Reshaping a minibinder against a bacterial OsmC-like protein

An isoleucine on a loop of the target, an OsmC-like protein from bacteria, sits at the meeting point of two helices of a 92-residue minibinder. Around it lie leucines, small polar side chains and accessible backbone. Every structure and every shift in binding described here comes from computation, and none from experiment.

Target sequence: MSISNFSINGSSINATLYQGRSRQFNFLVDEPHELGGQDLASNPVEYLLAGYAGCLNVVINLVAKELGVKIYDMKININGNIDAAKFLGHSDETRAGFQSLDVDINFVTNATQESIDFLLKNVKKRCPINDNLSNETPIHYHIHKSSYKEEVHA

Starting binder: MKLSAEEEYEEFLKVAEKLVKVADESIEYHLGDPEVSKEKMRFLLDFFAERYKNNARAQEMISEMMEAVKNAKDFPKEMKKIYLRHAKKFYQ

Structure prediction before any mutation:
């Protein structure tokens, strides 16, 4: 049996500030001032990139160990551009998400380039976040609303 | 990057100012329900209490703000007073 469940839960604090929890860990998600937030935490797309870099770190080390490839002082940096126009409701011309991502991985190794190329080939296949970014994932929405009694307030 | 205690406290003052603004806007965002707003503010104060756990001045201000959330009639206003008093003291 190999199916594992992962989840987060949380709630809105205000229009841009979100409080979340995964297991025993609390986190905040916000927006920069330019997007109407308080700049109290990383924003949603930055957390997406953080999850991707973290996943790459895990999978690279896992596969490297399996292959007997020694890697030290690894650094992973990820950059991407978003055209905010669709996200902000100003246009439908471009996609809402990252147009592309550039992943820069640096490390120290005595391994041959051939070994590193084989390592990367396996990492790309086995990294869950790389798979989610490269392929469609079914998403199901379940909305549960509650009503409130509206009162006139002076 | 490692900050001195004074540099860290100045960073916290910027956070505290943001928390005051969040509190000020919070009750309307939550349908005029101050108890939901207090719950959210307790979460934020706890979160930053952990982040600044080794900074005595930050802990003092957070403790005062927690008391305001718990007991003040108008907790956003009381949090603002607390922030302004501590910021004035620091920048004198």
């Amino acid at each position: 049996m190999s199916i594992s469940n992962f989840s987060i839960n949380g709630s809105s604090i205000n229009a841009t500030l979100y409080q979340g929890r995964s297991r025993q860990f609390n986190f905040l998600v916000d927006e920069p001032h330019e997007l109407g937030g308080q700049d109290l935490a990383s924003n949603p797309v930055e957390y997406l990139l953080a999850g991707y870099a973290g996943c790459l770190n895990v999978v690279i080390n896992l596969v490297a160990k399996e292959l007997g490839v020694k890697i030290y002082d690894m650094k992973i940096n990820i950059n991407g551009n978003i055209d905010a126009a669709k996200f902000l409701g100003h246009s439908d011309e471009t996609r809402a998400g990252f147009q592309s991502l550039d992943v820069d991985i640096n490390f120290v190794t005595n391994a041959t380039q051939e070994s590193i190329d084989f390592l990367l080939k396996n990492v790309k296949k086995r990294c869950p976040i790389n798979d989610n970014l490269s392929n469609e994932t079914p998403i199901h929405y379940h909305i549960h609303k509650s009503s409130y009694k509206e009162e006139v307030h002076a | 990057m490692k900050l001195s205690a004074e540099e860290e406290y100045e960073e916290f003052l910027k956070v505290a100012e943001k928390l005051v603004k969040v509190a000020d806007e919070s009750i309307e965002y939550h349908l005029g329900d101050p108890e939901v707003s207090k719950e959210k503010m307790r979460f934020l104060l706890d979160f930053f209490a952990e982040r600044y756990k080794n900074n005595a001045r930050a802990q003092e201000m957070i403790s005062e703000m927690m008391e305001a959330v718990k007991n003040a009639k108008d907790f956003p206003k009381e949090m603002k007073k607390i922030y302004l008093r501590h910021a004035k003291k620091f920048y004198q």

That isoleucine is the target's I13. The binder's first helix runs along the target's loops, with Y29 and H30 near I13 and K18 and V22 near Q38. Its second helix presents K40, F43, L44, F47 and F48, mostly to the strands bearing the target's S11, Q19 and N26 to L28. Each variant makes two replacements in the baseline, the best design so far.

What, in sum, do K18->L and F43->A mean for binding? Greatly reduced binding is predicted, and the complex cannot be modelled reliably. In the baseline, the binder's K18 hydrogen-bonds to the backbone of the target's Q38 and D39, while its F43 rests against the target's Q19, N26 and L28. Leucine has no side-chain donor and alanine leaves only a methyl group in place of the ring, so either could be responsible.

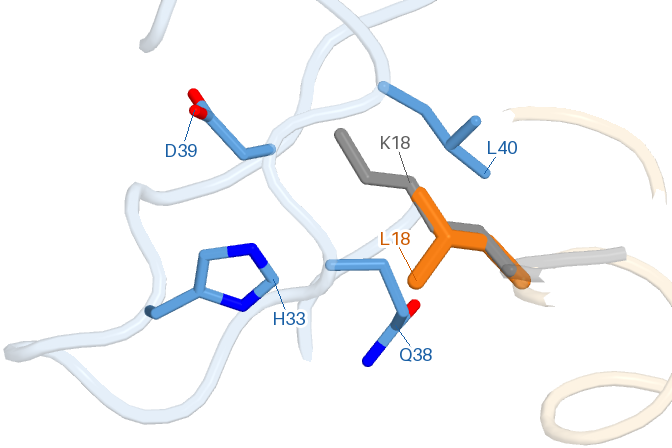
K18->L beside the target's Q38, D39 and L40, with the old side chain gray, the new one orange and target residues blue. Only one of the repeated predictions is pictured each time, with dashes for its possible hydrogen bonds; the discussion ignores those that don't recur across predictions.

With K18->N and H30->I, would the binder hold the target more firmly? No, far less firmly by prediction, with no trustworthy arrangement of the chains. Asparagine can donate hydrogen bonds but may be too short to reach the backbone that lysine reaches. The binder's H30 bonds to the backbone of the target's I13, something an isoleucine side chain cannot do.

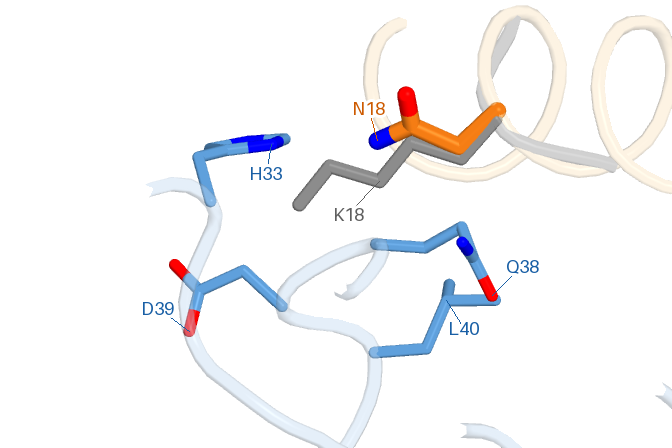
K18->N, laid onto the baseline's pose, near the target's Q38, D39 and L40.

Does the variant with V22->Q and Y29->T bind less well than the baseline? Yes, it is predicted to bind much less well, and its placement is uncertain. The binder's V22 touches the target's Q38. Its Y29 covers the target's I13, N14 and A15 and hydrogen-bonds to S12 and the N14 backbone. Threonine keeps a hydroxyl but probably cannot span that stretch, though the glutamine may also contribute.

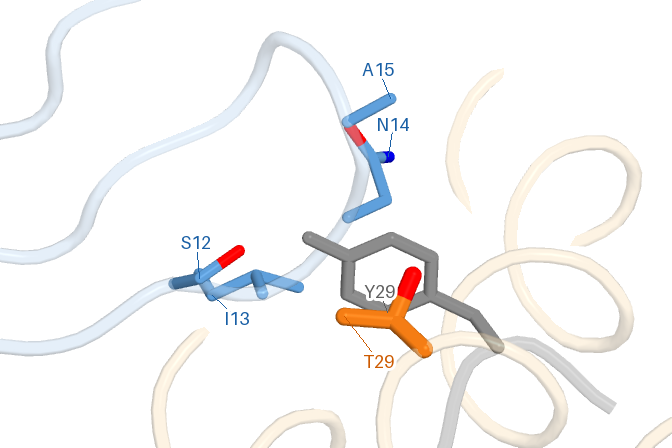
Y29->T by the target's S12, I13, N14 and A15.

Is binding better after K18->Y and K40->N, or not? It is not. The prediction is far worse and yields no dependable complex. The binder's K40 bonds to the target's S11 and lies along I13, using both its amino tip and its hydrocarbon stem. A short asparagine there and a stiff tyrosine at position 18 each give up lysine's charge and flexible reach.

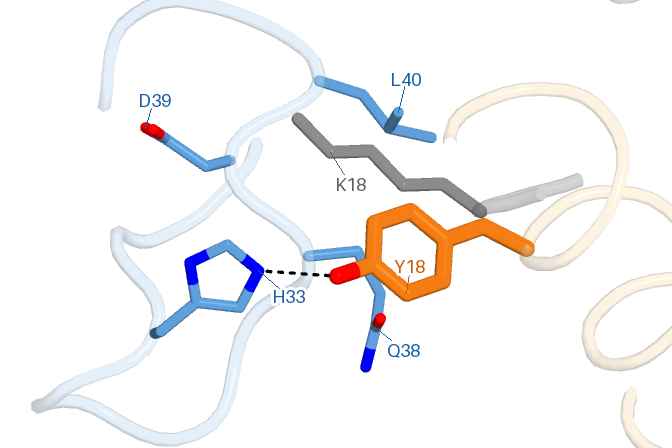
K18->Y with the target's Q38, D39 and L40.

What do K18->R and L44->A do to binding? They weaken predicted binding severely, leaving the binder's position unresolved. Arginine keeps the charge but offers the target's backbone a broader, flat tip. The binder's L44 nestles among the target's I13, L17 and L28, where alanine would likely leave a hydrophobic gap. That loss could suffice, so arginine's own effect is unknown.

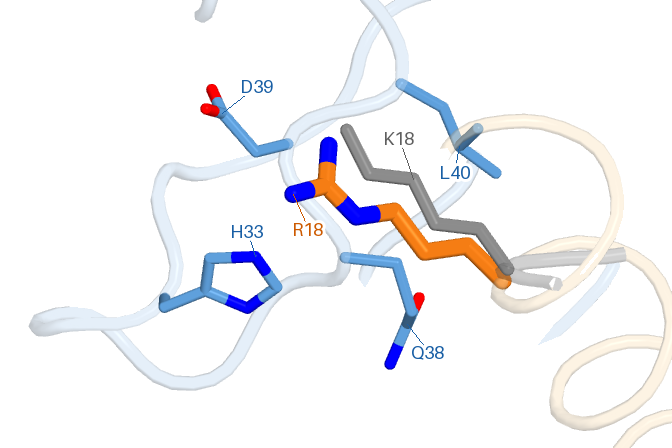
K18->R next to the target's Q38, D39 and L40.

Tighter or looser binding after Y29->W and F48->Y? Much looser, as computed, with no convincing fit. Both positions stay aromatic, but tryptophan changes the shape over the target's S12 to A15 and removes the hydroxyl. The binder's F48 meets the target's L28 and L40, and tyrosine may bring a hydroxyl into that greasy patch without a partner.

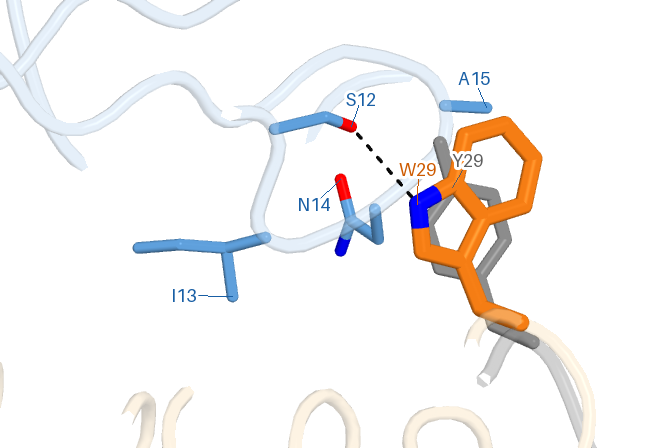
Y29->W over the target's S12, I13, N14 and A15.

How is the effect of L19->R and Y29->H best summarised? Predicted binding is sharply reduced, and no reliable complex emerges. The binder's L19 only grazes the target's L40, but arginine puts a charge near that leucine. Histidine is shorter than tyrosine and may miss its hydrogen-bond partners. Like threonine and tryptophan, it may match the target's loop poorly, although none is tested alone.

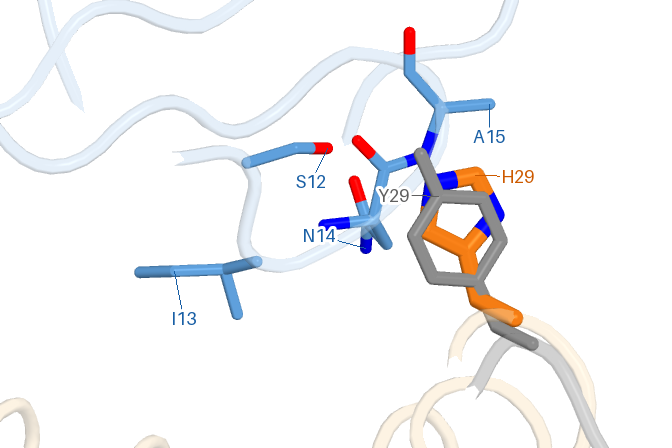
Y29->H, superimposed on the baseline's pose, beside the target's S12 to A15.

Given K40->R and F48->L, would the binder grip more firmly? No, the expected grip is far weaker, and the model cannot settle on a placement. Both replacements look mild. Still, arginine may not fit where lysine meets the target's S11 and I13, and leucine may be too small to bridge the target's L28 and L40 as phenylalanine does.

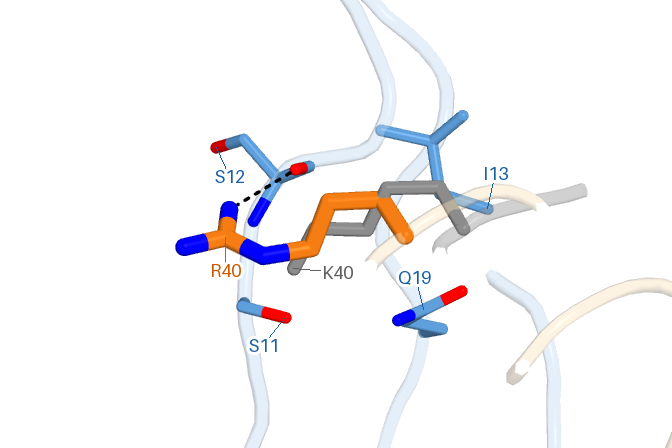
K40->R among the target's S11, S12, I13 and Q19.

Do V22->L and F43->H leave the binder binding less well than the baseline? Yes, far less well in the prediction, which gives no credible docking. Leucine needs more room than valine beside the target's Q38. Histidine offers the target's Q19, N26 and L28 a smaller, more polar ring. As with alanine, lost surface at binder position 43 is a plausible but unproven cause.

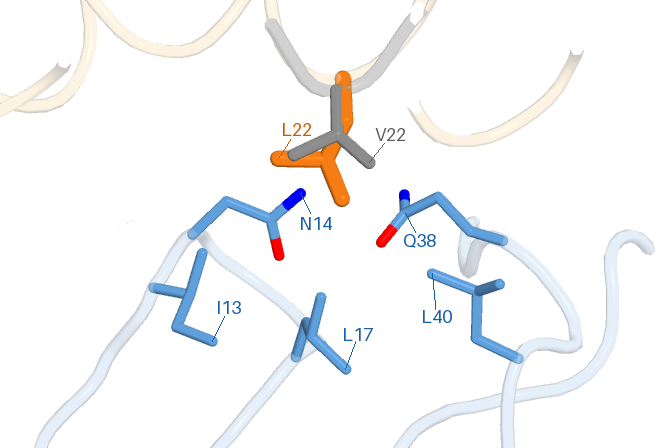
V22->L near the target's L17, Q38 and L40.

After H30->E and F47->R, is binding better or not? No, it is computed to be much worse, with the binding mode in doubt. The binder's F47 lies across the target's N26, F27 and L28, and arginine swaps that ring for a flexible, charged chain. Glutamate, normally only an acceptor, may be unable to take over histidine's bond to the target's I13 backbone.

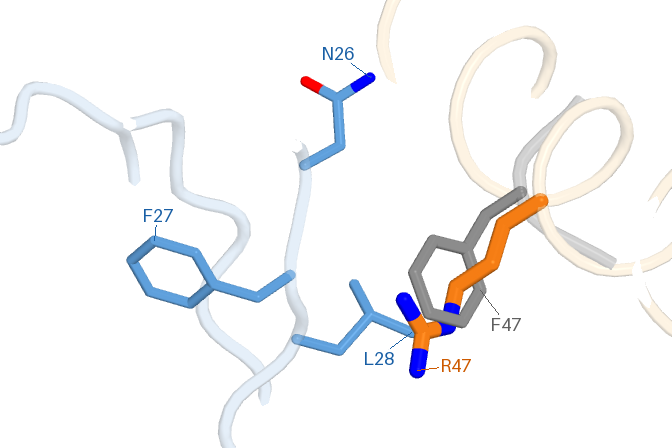
F47->R facing the target's N26, F27 and L28.

What happens to binding with L19->V and L44->F? Predicted binding weakens. The binder's V19 loses leucine's faint touch on the target's L40. Its F44 keeps the contacts with the target's I13, L17 and L28 and adds L40. However, the binder's K40 comes away from I13, and its F43 from N26 and L28. The bigger ring may be pushing its neighbours off the surface, so a contact gained locally can cost others nearby.

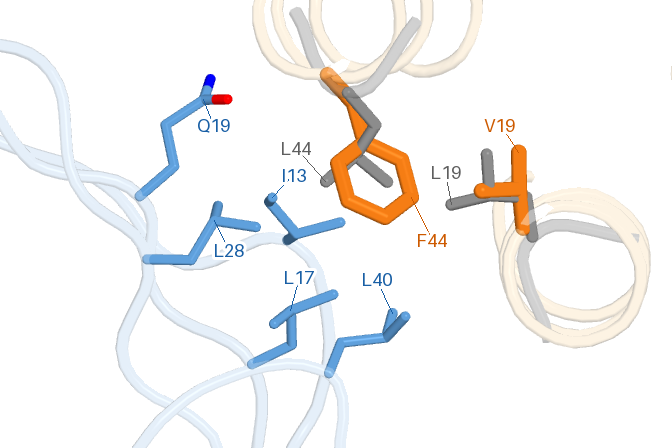
L44->F and L19->V with the target's I13, L17, L28 and L40.

Is binding tighter or looser with K40->W and F48->M? Far looser is the prediction, and the resulting complex is too uncertain to read. Tryptophan is probably ill shaped to copy lysine's bond to the target's S11. Methionine stays hydrophobic but lacks the flat face that phenylalanine gives the target's L28 and L40.

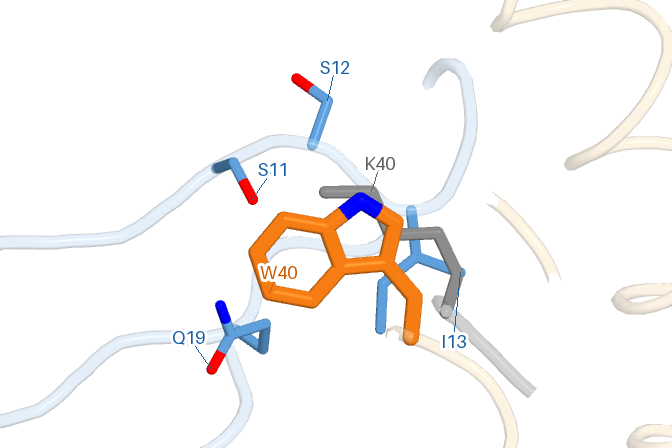
K40->W beside the target's S11, S12, I13 and Q19.

What is the upshot of L31->G and F43->W for binding? Enhanced binding is predicted. Glycine gives up a contact between the binder's loop and the target's Y148. The binder's W43 meets the same target residues as phenylalanine, Q19, N26 and L28, and its K40 gains a hydrogen bond to Q19. A broader ring may cover this strand surface better, consistent with the poor alanine and histidine variants, but glycine's flexibility could also help. This variant becomes the baseline.

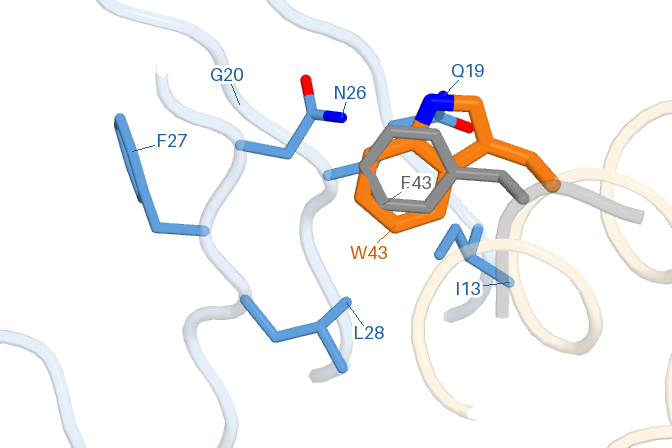
F43->W against the target's Q19, N26 and L28.

If the binder carried S26->I and R51->K, would it hold on more firmly? Yes, more firmly, according to the prediction. The binder's S26 has no lasting target contact, whereas I26 brushes the target's I13. Position 51 makes no stable contact either way. The binder's W43 gains I13 but loses L28, and its L44 loses L17. More hydrophobic cover around I13 may help, though these mixed changes do not fully explain the result. Both replacements join the baseline.

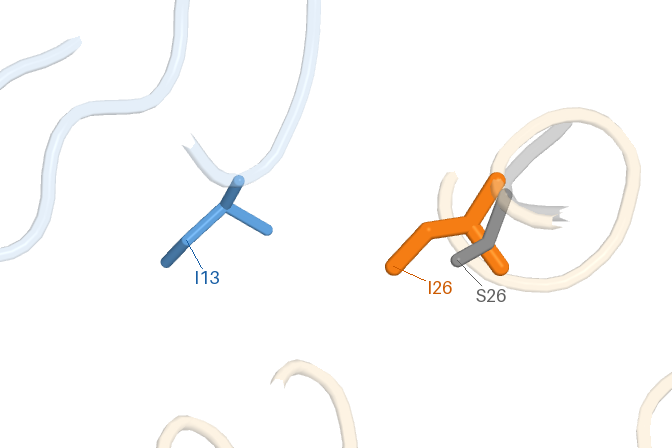
S26->I near the target's I13.

Does the variant with E25->V and K40->I bind less well than the baseline? Yes, its predicted binding is far poorer. Valine removes the hydrogen bond from the binder's E25 to the target's N14. The binder's I40 still touches the target's I13, but the bonds to S11 and Q19 vanish, and its W43 loses I13. Hydrophobic contact alone seems a poor substitute for these polar links, though the two replacements cannot be separated.

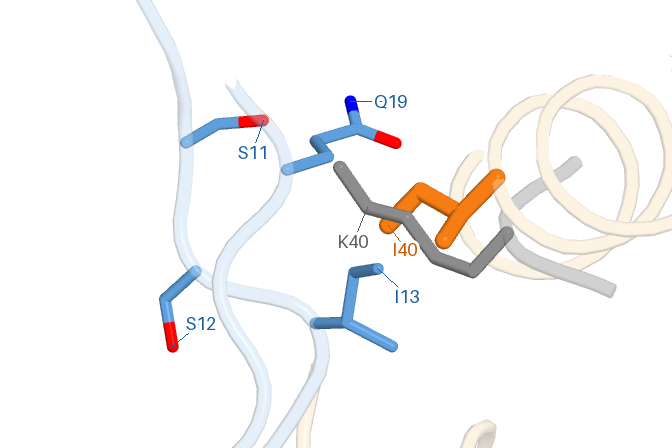
K40->I with the target's S11, S12, I13 and Q19.

Is binding better with V20->A and F47->Y, or not? Better, yes, as modelled. Binder position 20 has no persistent target contact before or after, and Y47 keeps phenylalanine's contacts with the target's N26, F27 and L28. The binder's I26 settles against I13, its W43 regains L28, and its K40 adds a bond to the S12 backbone. Meanwhile its Y29 loses the bond to S12, its V22 leaves L17, and its K18 stops leaning on D39. The new hydroxyl has no evident partner, so the gain may reflect a subtle reseating caused by either replacement. Both are kept.

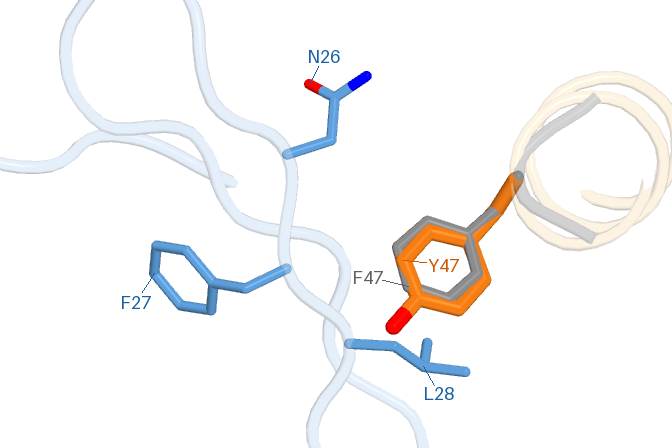
F47->Y alongside the target's N26, F27 and L28.

The best design overall carries V20->A, S26->I, L31->G, F43->W, F47->Y and R51->K. It is predicted to bind far better than the starting binder, and its interface is modelled with confidence.

Final binder: MKLSAEEEYEEFLKVAEKLAKVADEIIEYHGGDPEVSKEKMRWLLDYFAEKYKNNARAQEMISEMMEAVKNAKDFPKEMKKIYLRHAKKFYQ

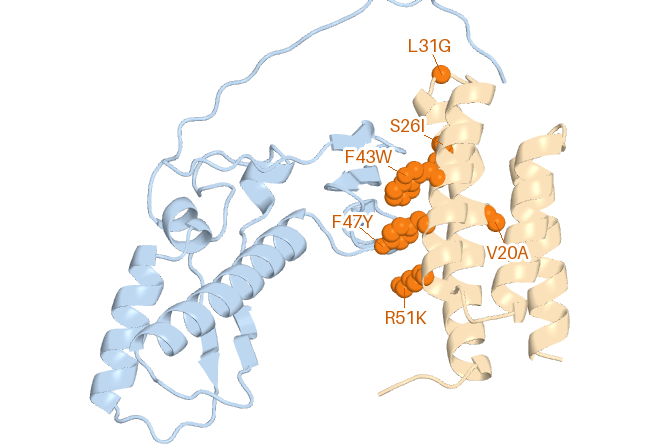
The whole final complex, with the target pale blue, the binder pale orange and side chains that differ from the start as orange spheres.

The predictions favor hydrophobic cover over the target's I13, L28 and L40. On the binder, that means a broad aromatic such as tryptophan at 43, leucine at 44, tyrosine or phenylalanine at 47, phenylalanine at 48, and isoleucine at 26, with Y29 spread along the target's S12 to A15 and a compact V22 beside Q38.

They also favor polar side chains of the right reach around that core: the binder's K40 for the target's S11, S12 and Q19, K18 for the D39 backbone, E25 for N14, and H30 for the I13 backbone. Because replacements come in pairs, each preference is an inference. The predictions argue against removing these hydrogen-bonding groups, shrinking the rings, putting a charge at 47, making 44 much smaller or bulkier, and assuming that a similar side chain will serve at 18, 29, 40 or 48.